Editing a nanobody against ribosomal RNA small subunit methyltransferase D

The target is ribosomal RNA small subunit methyltransferase D from Actinomycetota.

Target sequence: MRIVAGQWRGRRIVAPPGRDTRPTSDRVREALFSILGPLDGTAVLDLFAGSGALALEALSRGAARAVLVERAPAALKAIRANLEALGASAEVRARDVRAFVRDASAAGGPYDLVFLDPPYRDAAGLGPALELAPLLADSGRVVSETDRRAPLALPALEVTDERRYGDTMIRIHTLP

Starting nanobody, numbered sequentially along the chain: EVQLVESGGGLVQAGGSLRLSCVASGITIRGNLMAWYRQPPGNERDWVATINKDRTRYADSVKGRFTVSRDNAKNTLYLQMNSLEPEDTATYYCWDFKHNIWGQGTLVTVSS

Predicted starting complex, target first:
Amino acid sequence: MRIVAGQWRGRRIVAPPGRDTRPTSDRVREALFSILGPLDGTAVLDLFAGSGALALEALSRGAARAVLVERAPAALKAIRANLEALGASAEVRARDVRAFVRDASAAGGPYDLVFLDPPYRDAAGLGPALELAPLLADSGRVVSETDRRAPLALPALEVTDERRYGDTMIRIHTLP
Amino acid sequence: EVQLVESGGGLVQAGGSLRLSCVASGITIRGNLMAWYRQPPGNERDWVATINKDRTRYADSVKGRFTVSRDNAKNTLYLQMNSLEPEDTATYYCWDFKHNIWGQGTLVTVSS
């Protein structure tokens, strides 16, 4: 997979093997970031970061900082390799996402943009368990990427945009 | 009906100052992430400054010279530009993060 735009446009990044590494396609990433607009000066949180593709794209497009949360050892290895290869700086938190979110005072917020791309095995019961509102800046947006048959609803957030790309559902969630 | 309207551009000599305004209608800008971008003639649009609630960030090329601020009562975003250089010549745009909405732009020309 490749970085689509920004300072690392066209650079290749590695993905970890396995189900938890089914990455957002380059096409879906391009469409998503077109909806989001420019990202200069933003703080970004990538929950279930995988290879870090979403956070790295945001940094490439000018995000001021990113925090990547991932627990899988193969994914963490891929994230660190990608950061090193790009010369990119980001905070990597080797944590379970649910535990990370529950400890909001230690989460390093507020965030302008939160990516939520869970492996489908982890998606059952996930939405109600994730209290993301305390992590968000006032204009913060959460982007959820799921199978189109299992979209996420998040507590205390409302869906303000919804797009379908094949079997993938993208939702943008904001504070009411 | 959501609209951002920039004003305050014009011709200024190098070393001078200008203040740009961006008036919002159809949205309330209080607490929003908003930014200024600029497009020099014949070039791509460049980031200038971001304000997010109380926090500001600046491109290296303008840091220490430019200040972004807002007046919530007037629903207006400002860019104070000091120590202007010919390289600051551009059309300046304000932008709202949440809605991905741009103003029409206001031209700043800095002469030597």
């Amino acid at each position: 997979m490749r970085i689509v735009a920004g300072q690392w446009r066209g650079r290749r990044i590695v993905a970890p093997p396995g189900r938890d590494t089914r990455p957002t396609s380059d096409r879906v990433r391009e469409a998503l970031f077109s909806i989001l607009g420019p990202l200069d000066g933003t703080a970004v949180l990538d929950l279930f970061a995988g290879s870090g593709a979403l956070a790295l794209e945001a940094l490439s497009r000018g995000a001021a900082r990113a925090v990547l949360v991932e627990r899988a050892p193969a994914a963490l290895k891929a994230i660190r390799a990608n950061l090193e290869a790009l010369g990119a700086s980001a905070e990597v938190r080797a944590r379970d996402v649910r535990a990370f979110v529950r400890d909001a005072s230690a989460a390093g917020g507020p965030y302008d943009l939160v990516f939520l791309d869970p492996p489908y095995r982890d998606a059952a019961g996930l939405g109600p368990a994730l209290e993301l509102a305390p992590l968000l800046a006032d204009s913060g947006r959460v982007v959820s990427e799921t199978d189109r048959r299992a979209p996420l609803a998040l507590p205390a957030l409302e869906v303000t945009d919804e797009r379908r790309y094949g079997d993938t559902m993208i939702r943008i969630h904001t504070l009411p | 009906e959501v609209q951002l309207v920039e004003s305050g551009g014009g011709l200024v000599q190098a070393g001078g100052s200008l203040r740009l305004s961006c008036v919002a209608s159809g949205i309330t800008i209080r607490g929003n992430l908003m930014a200024w971008y600029r497009q020099p003639p014949g070039n791509e649009r460049d980031w200038v400054a971001t304000i997010n609630k109380d926090r500001t960030r600046y491109a290296d090329s303008v840091k220490g010279r430019f200040t972004v601020s807002r007046d919530n009562a007037k629903n207006t975003l400002y860019l104070q530009m000091n120590s202007l250089e010919p390289e600051d010549t551009a059309t300046y745009y304000c932008w709202d993060f949440k809605h991905n909405i741009w103003g029409q732009g206001t031209l700043v020309t800095v002469s030597s």

All structures and binding outcomes here are computed predictions, and none comes from an experiment.

The first mutant carries T50F in the nanobody's CDR2, and it ranks far lower than the starting design. T50 hydrogen-bonds to the backbone of the target's D40, whereas the mutant cannot be placed on the target with confidence. Phenylalanine has no hydroxyl and is much bulkier, so a lost bond and crowding are both plausible causes.

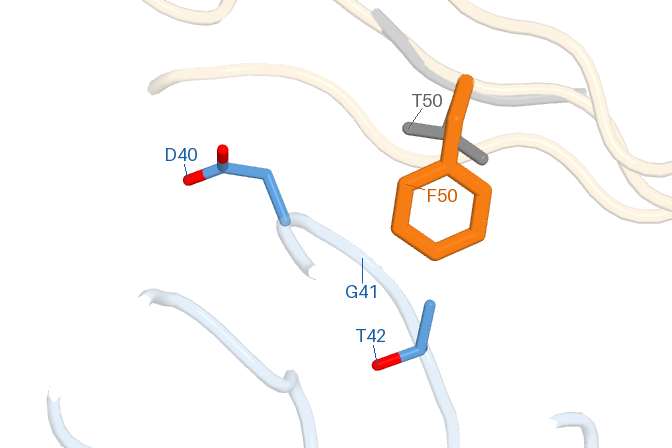
T50F laid onto the earlier design's pose near target D40, G41 and T42, with the old side chain in gray, the new one in orange and target residues in blue. Throughout, dashed lines are the polar contacts of just the one model drawn; the description keeps to bonds found in a majority of the models.

K98T, in CDR3, comes out behind in the prediction. The long lysine lies against the target's S139 and T174. Threonine makes a hydrogen bond to the S139 backbone but no longer reaches T174, and the binder's N32 loses its own bond to S139. The new bond apparently does not repay those losses.

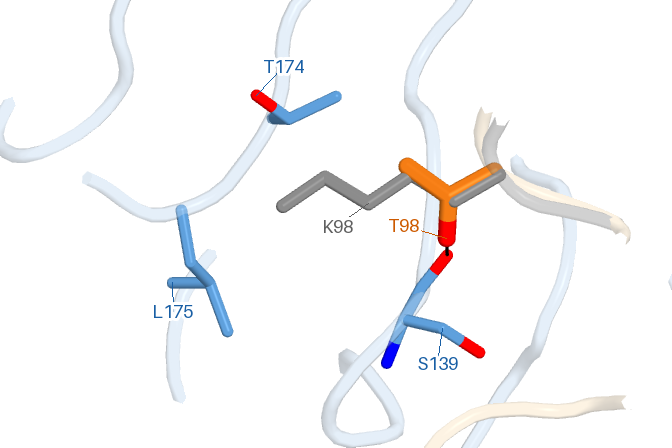
K98T with target S139, T174 and L175.

Two CDR1 edits together, G31H and L33W, leave the ranking about where it was. G31 only grazes the target's D138 and S139, and histidine finds no lasting partner. L33 rests on the target's T42 and D112, with a backbone hydrogen bond to S139, while tryptophan meets L36, G37, P38 and R141 in a different binding pose. Neither edit is kept.

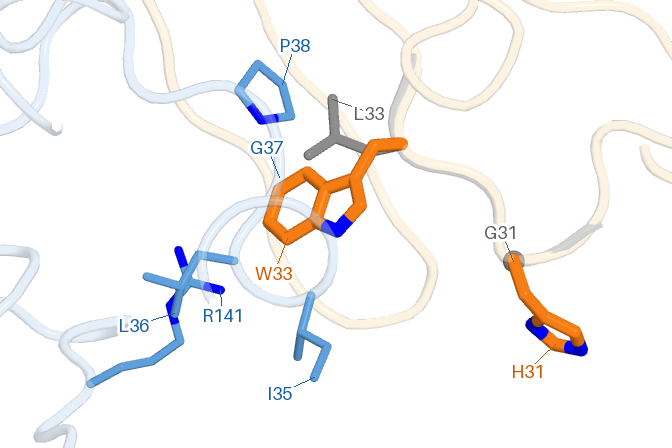
L33W and G31H, with the old binder laid onto the new pose, near target I35, L36, G37, P38 and R141.

With R57K in CDR2, the prediction is essentially unchanged. Arginine lies across the target's G41 and A64, and lysine keeps the positive charge but touches only A64. Arginine's particular shape seems dispensable, though the swap gains nothing and R57 stays.

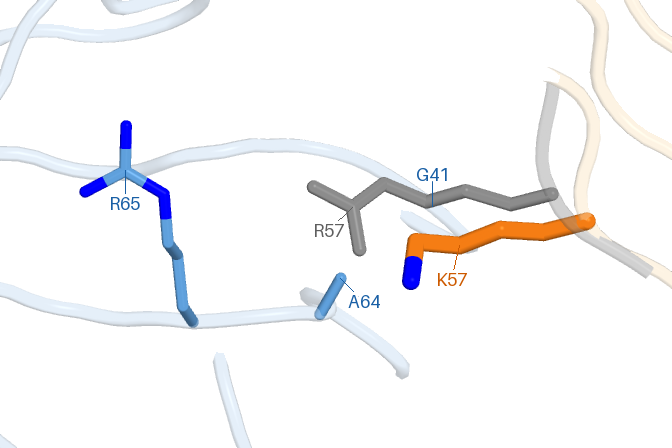
R57K beside target G41, A64 and R65.

F97M, in CDR3, is expected to reduce affinity sharply. F97 sits against the target's T42, D112 and R141 and makes a backbone hydrogen bond to R141. With methionine, no reliable complex emerges. Both residues are hydrophobic, which suggests that this spot needs the flat, rigid ring as well.

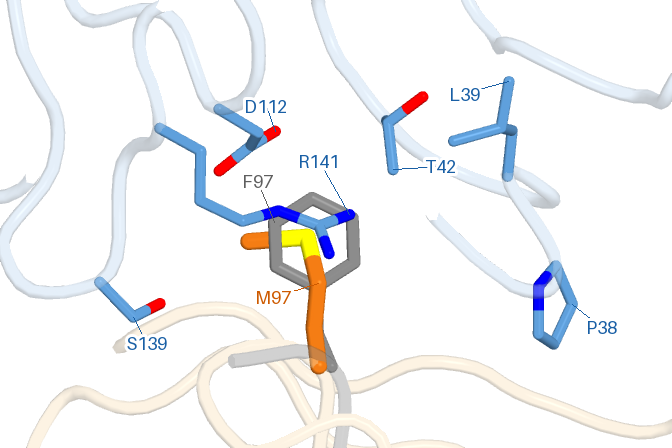
F97M among target P38, L39, T42, D112, S139 and R141.

Another CDR3 edit, N100K, falls far behind in the prediction. N100 only brushes the target stretch from S34 to P38, yet the lysine mutant has no dependable binding pose. Such light contacts do not explain so large a drop, although a longer, charged side chain may be hard to fit there.

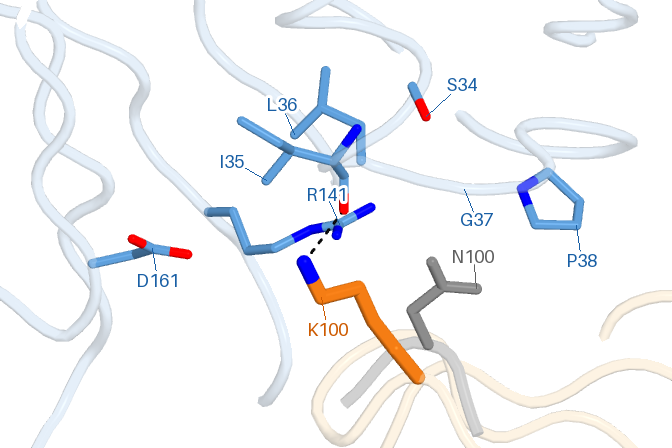
N100K near target S34 through P38, R141 and D161.

L33A ranks far lower too. Leucine covers the target's T42 and D112, and trimming it to a methyl group leaves the binder's placement uncertain. Alanine could in principle still make the backbone bond to S139, so the missing bulk is the likelier cause. That fits the earlier tolerance of a tryptophan mutant, albeit in another pose.

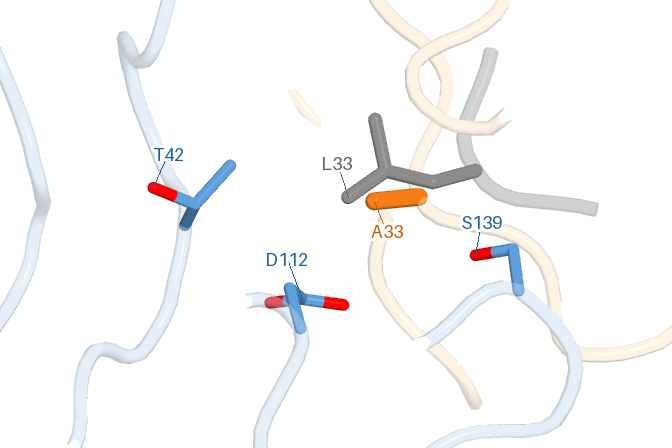
L33A with target T42, D112 and S139.

The double mutant R57F and F97I comes out far behind in the prediction. It replaces the side chain lying on the target's G41 and A64 along with the ring against T42, D112 and R141, and it yields no trustworthy pose. The methionine result casts suspicion on F97I, but this mutant cannot separate the two edits.

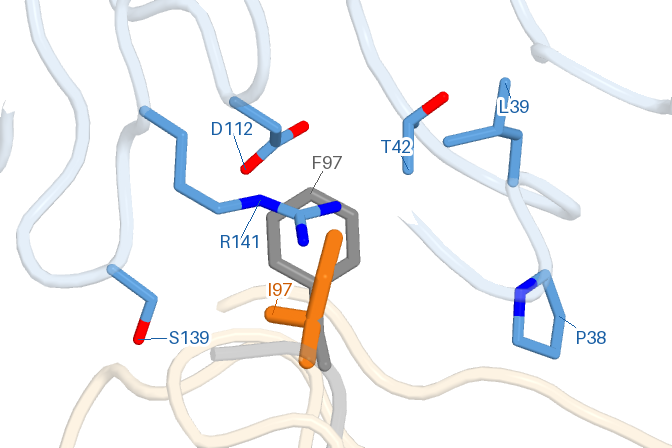
F97I among target P38, L39, T42, D112, S139 and R141.

F97T alone is expected to reduce affinity greatly, and again the model cannot settle on a complex. Small, polar threonine probably cannot fill the space that the ring occupies between the target's T42, D112 and R141. The starting design remains the best design so far.

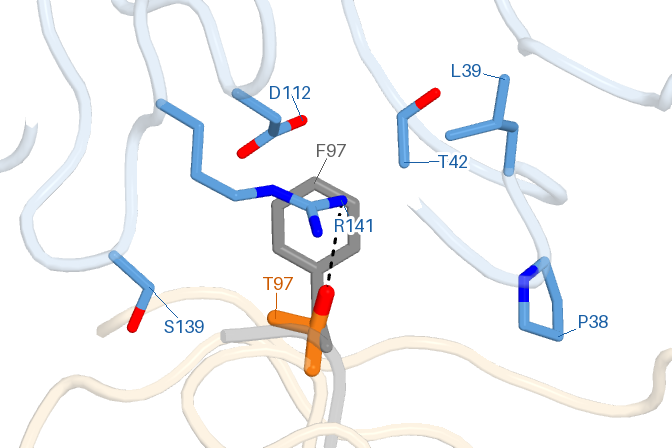
F97T among target P38, L39, T42, D112, S139 and R141.

G31N, in CDR1, ranks higher. Glycine has no side chain to offer the target's D138, while asparagine leans against it and forms a hydrogen bond. An amide is a natural donor for a carboxylate, which likely explains the gain. This mutant becomes the best design so far.

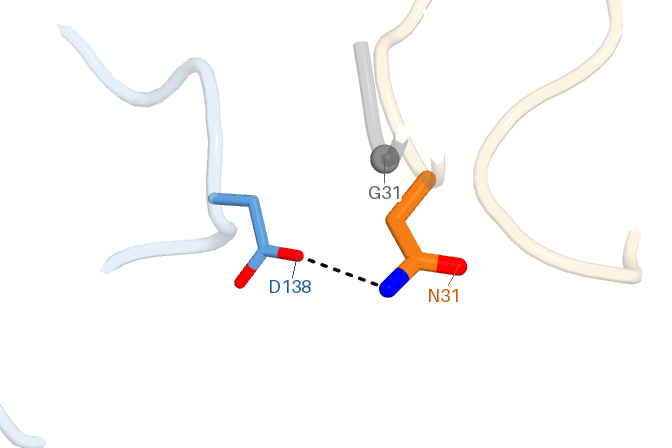
G31N next to target D138.

Added to that design, N32D comes out behind in the prediction and is dropped. Aspartate hydrogen-bonds to the target's S139, which N32 now only skims, but the binder's L33 loses touch with target T42 and its N100 with target L36. A negative charge may also be unwelcome so near the target's D138.

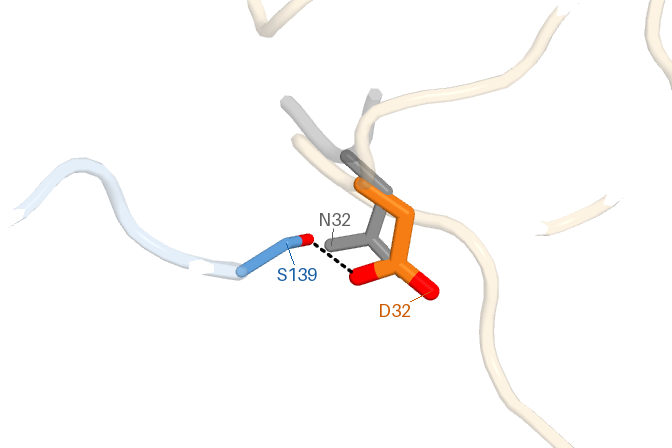
N32D next to target S139.

K98L is expected to enhance affinity. Leucine keeps lysine's contacts with the target's S139 and T174 and adds R141. It plausibly supplies the nonpolar reach that threonine lacks, without putting a positive charge near that arginine. K98L joins G31N in the best design so far.

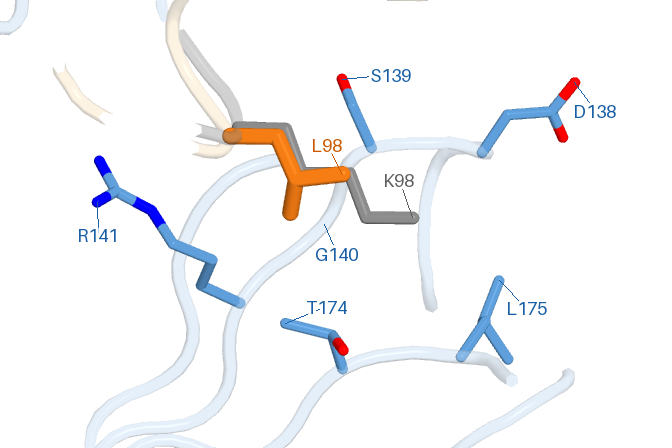
K98L with target D138, S139, G140, R141, T174 and L175.

N32R comes out ahead in the prediction and is carried forward as well. The contacts do not show why: asparagine rests against the target's S139, arginine hardly reaches it, and the binder's N100 loses a hydrogen bond to the backbone of target S34. Longer-range attraction to the target's D138 is one possibility, consistent with aspartate's poorer showing here.

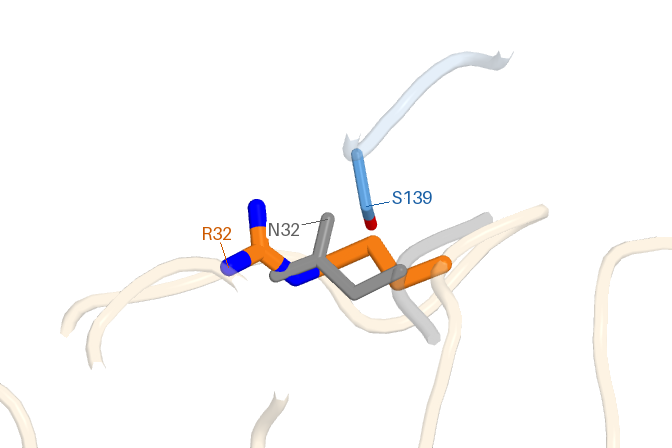
N32R next to target S139.

R30G, also in CDR1, ranks lower, so R30 stays. Neither residue keeps up any contact with the target, which leaves the cause unclear. Glycine might loosen the loop, or the lost positive charge might matter at a distance.

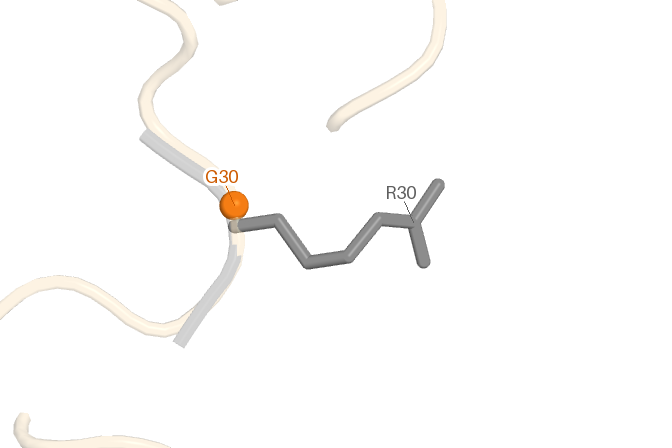
R30G, with no target residue close enough to be drawn.

Pairing N31M with F97G puts the design far behind in the prediction, with no credible binding pose. Methionine lacks the amide that bonds to the target's D138, and glycine removes the ring that touches T42, D112, S139 and R141. Other results at position 97 point toward F97G, but the shares cannot be assigned, and both edits are discarded.

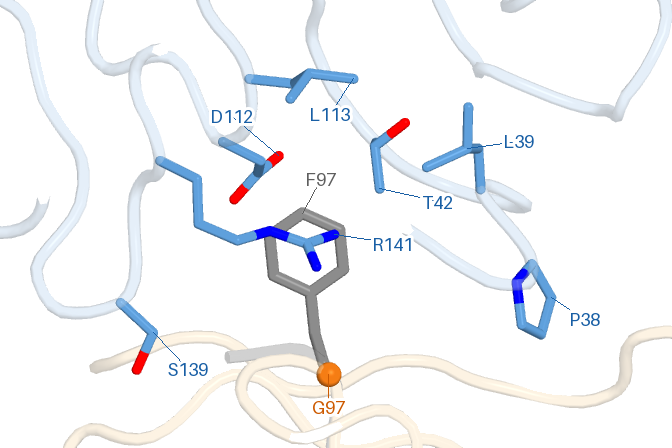
F97G among target P38, L39, T42, D112, L113, S139 and R141.

R32K together with R57Y is expected to enhance affinity, and both edits are kept. Lysine lies against the target's D138, a complementary charge, where arginine only grazed S139. Tyrosine covers the target's G41 and A64 as arginine did, and such small residues can suit a flat ring. Elsewhere, the binder's T50 gains contact with G41, while its N31 loses the hydrogen bond to D138. Neither edit can be credited alone.

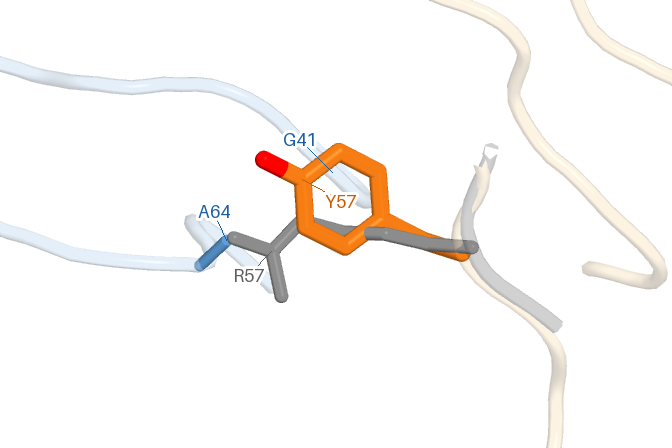
R57Y over target G41 and A64.

That mutant is the best overall. It differs from the start by G31N, N32K, R57Y and K98L, ranks far higher, and has a confidently predicted interface.

Final sequence: EVQLVESGGGLVQAGGSLRLSCVASGITIRNKLMAWYRQPPGNERDWVATINKDRTYYADSVKGRFTVSRDNAKNTLYLQMNSLEPEDTATYYCWDFLHNIWGQGTLVTVSS

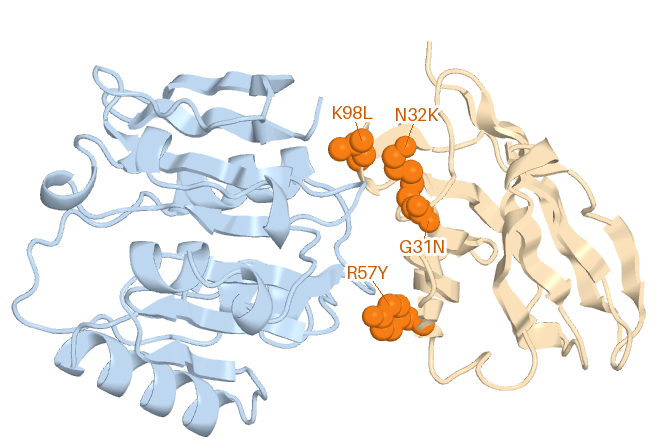
The whole final complex, with the target in pale blue, the binder in pale orange and side chains that differ from the start as orange spheres.

Against this target, the predictions favor a core of binder F97 and L33 over the target's T42 and D112, with backbone hydrogen bonds to R141 and S139 respectively. Position 97 seems to need its aromatic ring, and position 33 a sizable hydrophobic side chain. They also favor keeping the small hydroxyl-bearing T50 at the backbone of target D40, and N100, which finally bonds to the backbone of target I35. The binder's Y37, W47, W95 and W102 cover the target loop from G37 to D40, and its N52 bonds to D112, though none of these is tested by an edit.

Around that core, the predictions favor leucine at 98 against the target's S139, R141 and T174, and an amide at 31 and a positive residue at 32 near its D138. Position 57 appears more permissive, accepting arginine, lysine or, alongside K32, tyrosine. They disfavor replacing F97, shrinking L33, a bulky ring at 50, lysine at 100, threonine at 98, aspartate at 32 and glycine at 30. A new hydrogen bond is not enough by itself, since both K98T and N32D make one and still rank lower.